The target is a glyoxalase/bleomycin resistance/dioxygenase family protein from Thalassomonas.

Target sequence: MKKVKLKPLILSALFGFSALSQAAAHSAGKAGKNTGCFDDISLPESFIAFDSGFDSELAAWYQQVFQLETVKTFTFPDGNTKGILMKRGHFVVEVFNKKALTEAAEKIPDKPGIMKFGFFTRAKLPQLQTCLQQHGIKAPRIFQDTNLAAGLLLVVDPEGNMFEIISPD

Starting minibinder: MLSREEKVEKLLEIAELLRQGRSEEAAAELRRLSDASPLNDEVKEAAYEAADQRFPDDIDAKEKFFLLLYRHGRQQERRRRRR

Folding the sequences together gives this model.
């Protein structure tokens, strides 16, 4: 027996017996208690879809602001609905322009539904805010969120939908 | 006719209603205030700053306050364009 020079024991003590590695493996093993229905699919992209009025410029706004490329356009047979699907990278936006949608009543907070969407990305928020405002885009406030350890730049589209740019530091 | 300071105080009362989850009352008060006395951008900006001082850690209330004021202003502007 060469002492093994404690090399195997040292390696076992340094790596193989670390509670950190074993705890992570045990946590992964227990994730299978859920339904499991989504376990075998990847979720590489998500998208957001807006309903808007027939003559709304909302699609053009998102396309110009984010430099989105048109993926596809739709015109439904009765001519009452148009749609456009746009993307850049992993950000995907769909807008439906519908004759059935009239100007809605005042949108009031605290109703069930989607409140906002956002991006977790590193950005110099004061500089971004200034640039957006110079282009007439409402980006009125930067908040500091201690729970996220991040800054939140509030941005509002022409129809009053809100999104945030969320940047650490 | 309300002074600038009186408008800001009324807007802070509206922000407090939003913080309490009384959003329909807040919207109704905003309509009454706006109908009685115009709310220009200087008044709104002062109210946002006052809300930051009054609720420094309540980001939810401040976001709701901004959205309520912005959406109200957009709807009033759309009505003017259609007329």
């Amino acid at each position: 027996m060469k002492k093994v020079k404690l090399k195997p024991l040292i390696l076992s003590a340094l790596f193989g017996f670390s509670a950190l590695s074993q705890a992570a493996a045990h946590s992964a093993g227990k994730a299978g208690k859920n339904t499991g229905c989504f376990d075998d699919i990847s979720l590489p992209e998500s998208f957001i879809a807006f309903d808007s009025g027939f003559d709304s410029e909302l699609a053009a706004w998102y396309q110009q602001v984010f430099q989105l490329e048109t993926v596809k356009t739709f015109t439904f047979p009765d001519g009452n609905t148009k749609g456009i699907l746009m993307k850049r990278g992993h950000f995907v936006v769909e807008v439906f322009n519908k004759k059935a949608l009239t100007e809605a009543a005042e949108k009031i907070p605290d109703k069930p539904g989607i409140m906002k969407f956002g991006f977790f990305t590193r950005a110099k928020l004061p500089q971004l805010q200034t640039c957006l405002q110079q282009h007439g885009i409402k980006a009125p406030r930067i908040f500091q969120d201690t729970n996220l350890a991040a800054g939140l730049l509030l941005v509002v589209d022409p129809e009053g939908n809100m999104f945030e740019i969320i940047s650490p530091d | 006719m309300l002074s600038r300071e009186e408008k800001v105080e009324k807007l802070l009362e509206i922000a407090e209603l939003l913080r309490q989850g009384r959003s329909e009352e807040a919207a109704a008060e905003l309509r009454r205030l706006s109908d009685a006395s115009p709310l220009n951008d200087e008044v709104k900006e002062a109210a946002y700053e006052a809300a930051d001082q009054r609720f420094p850690d309540d980001i939810d209330a401040k976001e709701k306050f901004f959205l309520l004021l912005y959406r109200h202003g957009r709807q009033q502007e759309r009505r003017r364009r259609r007329r």

Nothing here was measured in an experiment: all structures and effects on binding are computational predictions.

What happens with S23L + L67S? The binder's S23, in helix 2, hydrogen-bonds to target D110, and its L67, in helix 4, rests against target M162.

Prediction: The variant ranks lower, so the starting sequence remains the working design. No reliable bound arrangement emerges. Losing a hydrogen bond or shrinking a hydrophobic side chain could each be responsible.

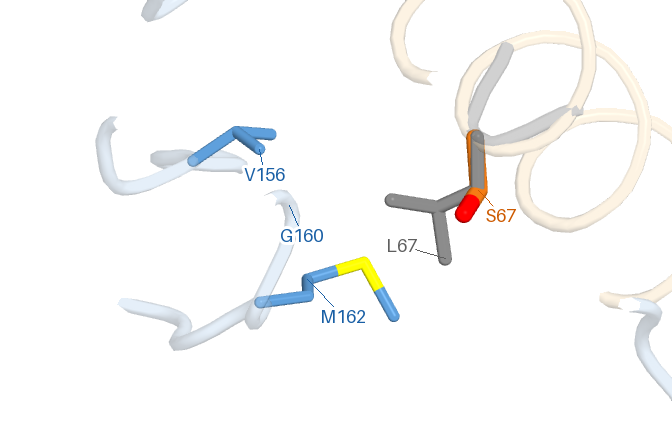
L67S near target V156, G160 and M162, with the variant laid onto the earlier pose, the old side chain in gray, the new one in orange and target residues in blue. Here and below, any dashes link polar atoms that lie close in one sampled model; the text counts only contacts that most of the models share.

How does S23D + E45M fare? Binder S23 bonds to target D110, while E45, in helix 3, forms a salt bridge with target R141.

Prediction: It underperforms in silico and is dropped. Its placement on the target is uncertain, but aspartate would plausibly repel D110, and methionine cannot pair with the charge of R141.

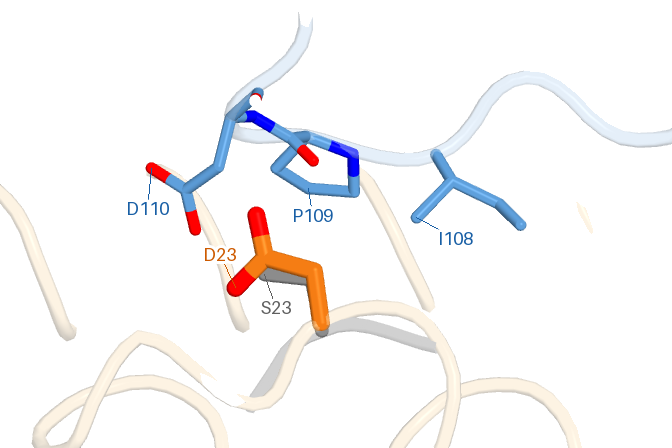
S23D near target I108, P109 and D110, with the variant laid onto the earlier pose.

What does F66Y + L67Q do in helix 4? Binder F66 lies against target P140, L154 and V156, and L67 against target M162.

Prediction: The ranking is about the same, and the working design stays. Both swaps add polarity at a hydrophobic patch, but the model finds no dependable pose, so contacts cannot explain the tie.

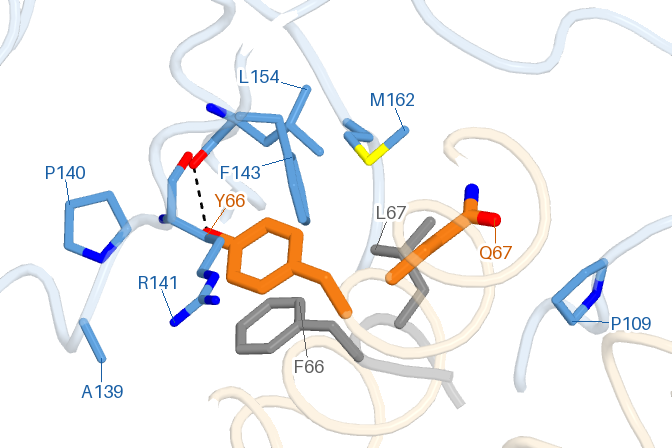
F66Y + L67Q among target P109, P140, F143, L154 and M162.

What about K64W + R71D, also in helix 4? Binder K64 touches target P109 and salt-bridges to D110. R71 lies along target K107 and G160, hydrogen-bonding to the G160 backbone.

Prediction: The calculation disfavors the pair, which is discarded. The binding geometry is unresolved. Tryptophan gives up the charge pairing, and aspartate cannot donate arginine's hydrogen bond, so either may contribute.

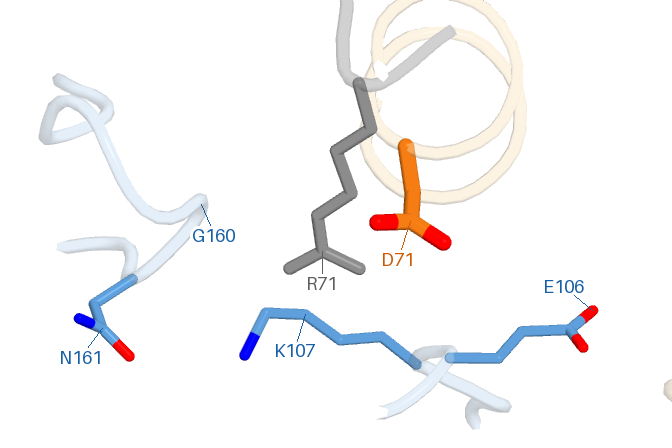
R71D beside target E106, K107, G160 and N161.

What follows from Y48H + R74I? Binder Y48, in helix 3, leans on target R141, and R74, in helix 4, hydrogen-bonds to the backbone of target P158.

Prediction: This variant ranks far higher and becomes the working design. H48 still meets R141, while I74 only grazes target V156, D157, P158 and G160. Elsewhere, binder E63 gains contact with target L154, and Y70 bonds to the target's K138 backbone. Smaller side chains may let helix 4 settle more snugly, though neither swap can be credited alone.

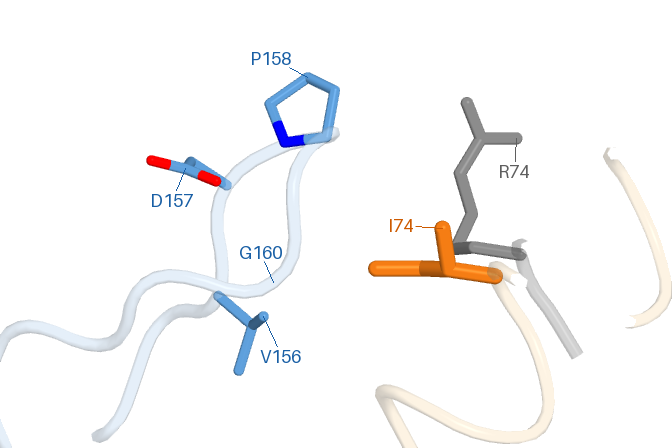
R74I beside target V156, D157, P158 and G160.

How does the design respond to R31Y + L68E? Binder R31, in helix 2, pairs with target E106, and L68, in helix 4, sits against target P109.

Prediction: It is a far poorer predicted binder and is set aside. No trustworthy pose remains. Possible causes are the loss of a salt bridge and the arrival of a charge against proline's nonpolar ring.

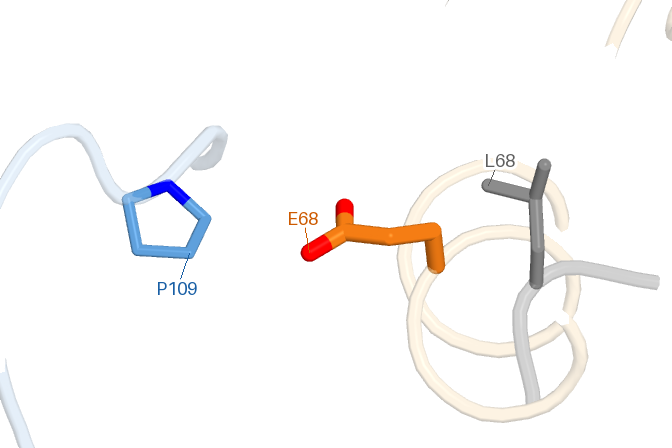
L68E next to target P109.

What does Y70M do by itself? Binder Y70, in helix 4, touches target K138 and V156 and hydrogen-bonds to the K138 backbone.

Prediction: The swap outperforms the working design in silico and is carried forward. M70 nestles against target A139 and V156, and binder I59 gains contact with target F143 and L152. A flexible, unbranched side chain seems to fit here well enough to outweigh the lost hydrogen bond.

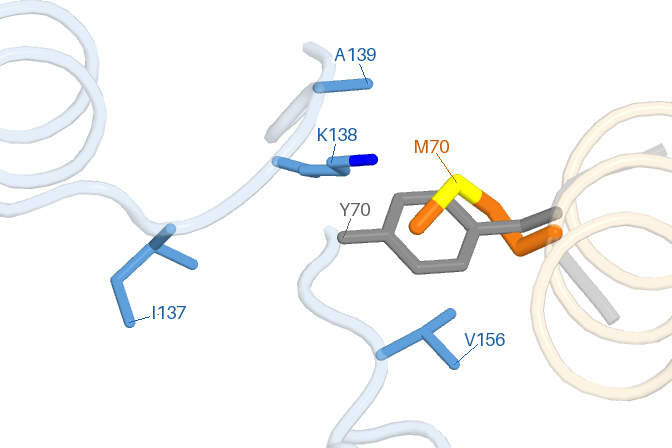
Y70M among target I137, K138, A139 and V156.

What comes of S23G + E49D? Binder S23 hydrogen-bonds to target D110, whereas E49, in helix 3, hardly reaches target R141.

Prediction: The calculation favors this pair, and both swaps join the working design. G23 bonds to D110 through its backbone, and D49 makes a salt bridge with R141 as binder D52 loses its own. Binder L67 picks up target P109 and V156, while E63 no longer lies against target F143, nor K64 against target D110. The shorter acid may be better placed for R141, but this step cannot separate the two swaps.

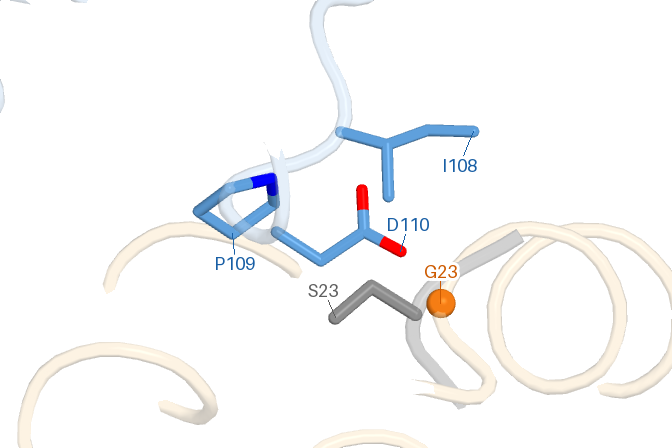
S23G beside target I108, P109 and D110.

Where does D57S + K64F rank? Binder D57, in a loop, just brushes target T146, and K64 lies against target P109.

Prediction: It ranks far lower and is not kept. The model cannot place it with confidence. Since D57 contributes little contact, a rigid ring crowding P109 is the likelier cause, though that is an inference.

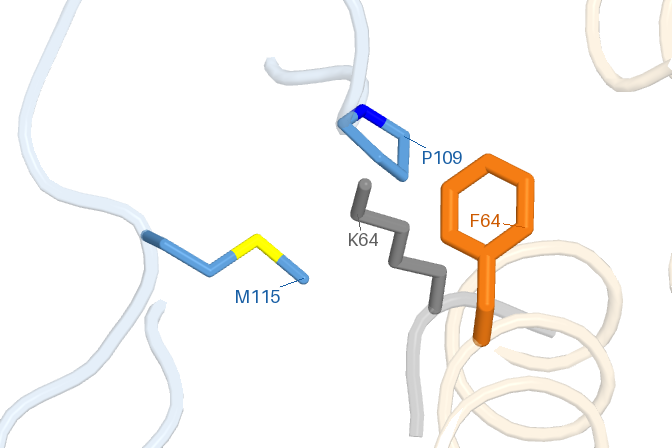
K64F near target P109 and M115.

How does A27L + M70L compare? Binder A27, in helix 2, touches target I108, and M70 contacts target K138, A139 and V156.

Prediction: The result is a poorer predicted binder, so A27 and M70 stay. L27 reaches target E106 as well as I108, while L70 keeps A139 and V156 but loses K138. Binder F66 gains target A139, and H72 forms hydrogen bonds with target E106. These additions do not explain the decline, but branched leucine may fit position 70 less well than methionine.

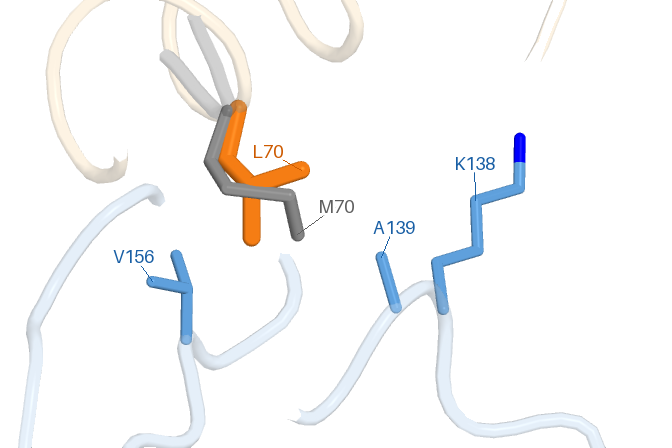
M70L beside target K138, A139 and V156.

And D57S + M70I? Binder D57 skims target T146, while M70 spans target K138, A139 and V156.

Prediction: This combination underperforms in silico and is left behind. S57 has no lasting target contact, and I70 keeps only V156. Binder E63 regains target F143, but F66 loses it, and D41 loses its salt bridge with target K138. Isoleucine probably lacks methionine's reach. A pose survives with D57S here, which adds to the suspicion of K64F earlier.

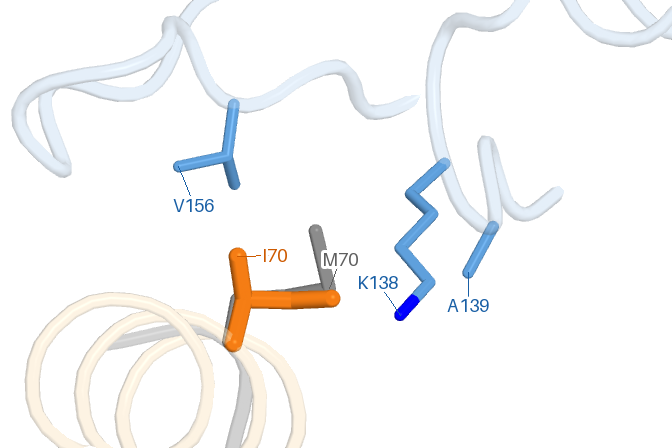
M70I beside target K138, A139 and V156.

What is the effect of A27G + R78W? Binder A27 rests on target I108, and R78, in helix 4, forms a salt bridge with target E103.

Prediction: The variant is disfavored by the calculation, and the working design stands. G27 scarcely touches I108, W78 lies against target A104, and binder R82 also loses its bridge to E103. The new ring contact apparently fails to make up for the missing charge pairing and alanine methyl group.

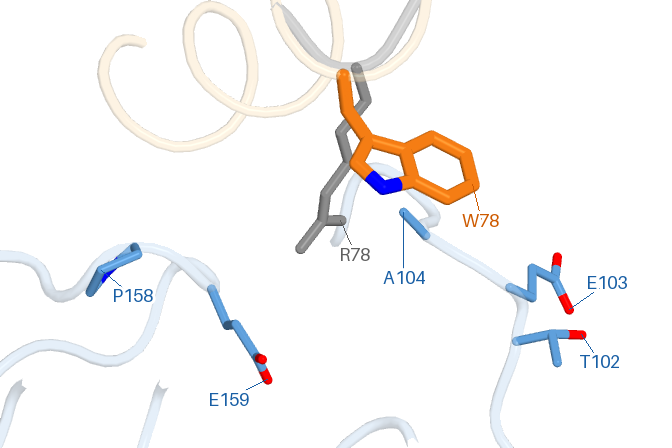
R78W near target E103, A104, P158 and E159.

What does L68F do alone? Binder L68 sits against target P109.

Prediction: The ranking falls sharply, so leucine is retained. No convincing pose is found. Phenylalanine is also hydrophobic, which suggests that this site needs leucine's size and shape as well as its nonpolar character.

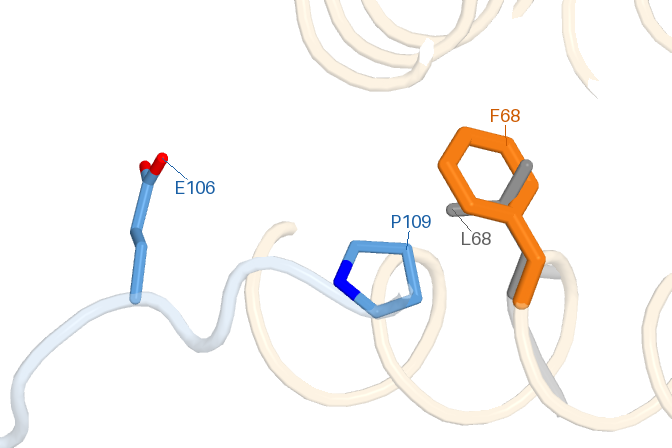
L68F near target E106 and P109.

How does F66Y + L68N turn out? Binder F66 now contacts target R141, F143, L154, V156 and M162, and L68 touches target P109.

Prediction: It is a much poorer predicted binder and is rejected. Its pose is uncertain. Polar asparagine is the main suspect, since every replacement of L68 so far accompanies a large drop, whereas an earlier variant carrying F66Y holds level.

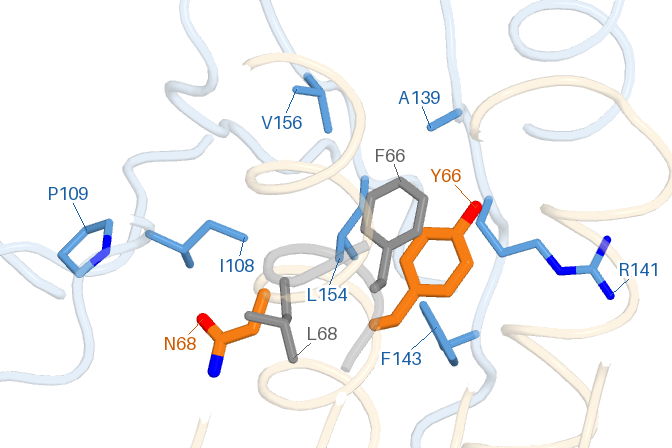
F66Y + L68N among target I108, P109, F143, L154 and V156.

What happens with E24L + M70L? Binder E24, in helix 2, pairs with target K111, and M70 lies across target K138, A139 and V156.

Prediction: The pair underperforms by a wide margin in silico, and neither swap is adopted. L24 turns to target I108, and L70 holds only V156. Binder A27 loses I108 and L67 loses target P109, although K64 bridges to target D110 and R78 bonds to the target's P158 backbone. The drop exceeds that of the other M70L variant, hinting that the K111 salt bridge matters.

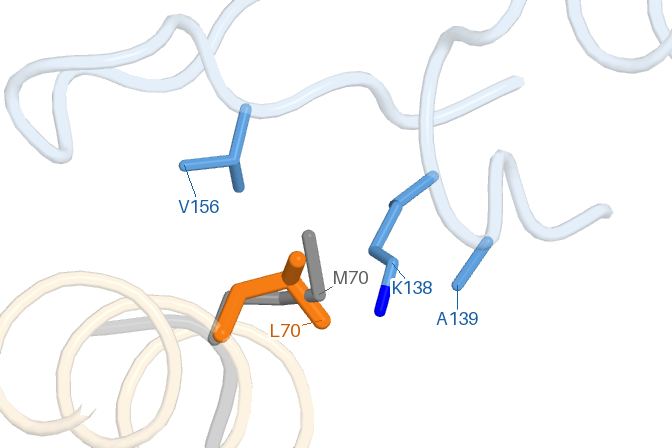
M70L with target K138, A139 and V156.

What about the single swap D49Y? Binder D49 forms a salt bridge with target R141.

Prediction: It ranks lower, and D49 stays. Y49 makes no persistent contact with the target, though binder E63 regains target F143. With only this residue changed, the lost charge pairing is the most likely reason.

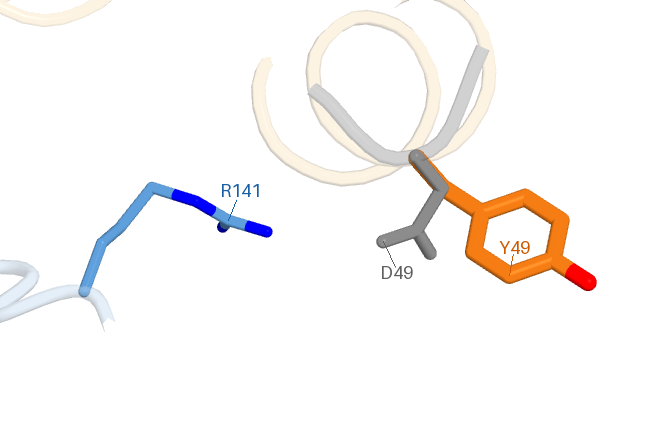
D49Y near target R141.

How does G23S + F66Y fare? Binder G23 bonds through its backbone to target D110, and F66 fits among target R141, F143, L154, V156 and M162.

Prediction: The calculation shows no clear preference, so the working design is unchanged. S23 bonds to D110, and Y66 keeps the ring's contacts while adding hydrogen bonds to the target backbone at A139 and L154. Binder K64 pairs with D110, but D60 brings a like charge close to it, and L67 loses target V156. Gains and losses may cancel, and burying a hydroxyl carries its own cost.

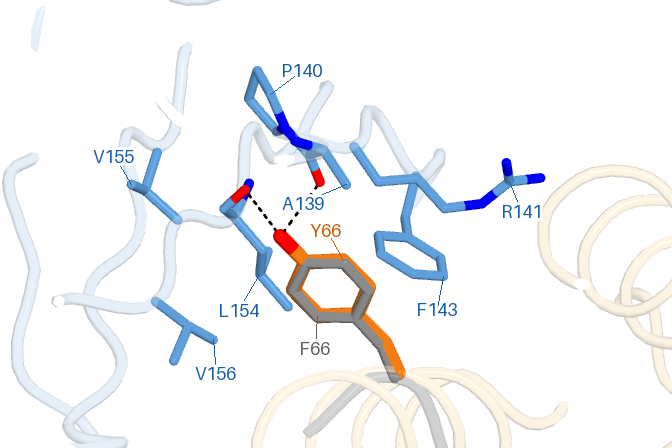
F66Y among target A139, R141, F143, L154 and V156.

What does D49L + Q75Y do? Binder D49 pairs with target R141. Q75, in helix 4, hydrogen-bonds to the backbone of target A104 and touches target E106.

Prediction: The calculation strongly disfavors it, and it is not kept. L49 has no stable target contact, and Y75 lands on target P140, suggesting a shifted pose. Binder K64 meets target M115, while D41, I59 and F66 lose target K138, L152 and L154, respectively. Removing both polar anchors may let the binder slip.

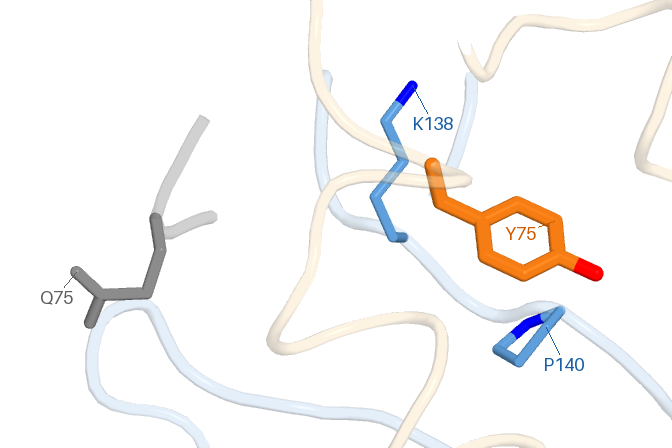
Q75Y near target K138 and P140, with the old binder laid onto the new pose.

The best design overall carries S23G + Y48H + E49D + Y70M + R74I. It ranks far higher than the start, and its interface is predicted with confidence.

Final sequence: MLSREEKVEKLLEIAELLRQGRGEEAAAELRRLSDASPLNDEVKEAAHDAADQRFPDDIDAKEKFFLLLMRHGIQQERRRRRR

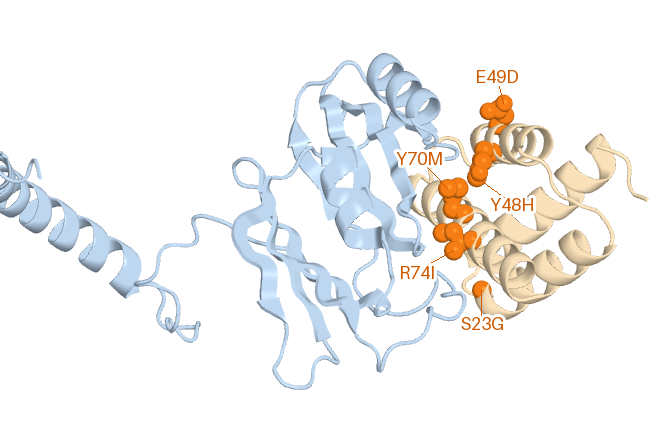
The final complex, with the target in pale blue, the binder in pale orange and side chains that differ from the start as orange spheres.

What does this target want from a binder? The predictions favor a closely fitted, largely hydrophobic face on helix 4. Binder I59, F66 and L67 cover the target patch formed by F143, L152, L154, V156 and M162, with tyrosine apparently tolerated at 66. Position 70 does best with flexible methionine, and 68 with leucine against target P109. The compact pair H48 and I74 is favored over the original tyrosine and arginine. In helix 2, the predictions favor glycine or serine at 23 beside target D110, and alanine at 27 against target I108.

Around that core, the modelled interface uses complementary charges. Binder E24, D41, D49 and E63 pair with target K111, K138, R141 and K116, respectively, while binder R31 meets target E106, and R78 and R82 meet target E103. Binder R71 and Q75 hydrogen-bond to the target's backbone.

The calculations argue against replacing L68, putting aromatic rings at 64 or 75, using branched side chains at 70, or trading salt bridges for hydrophobic bulk. The evidence is most direct at 49, 68 and 70, where single swaps are tested; elsewhere it rests on paired swaps or modelled contacts.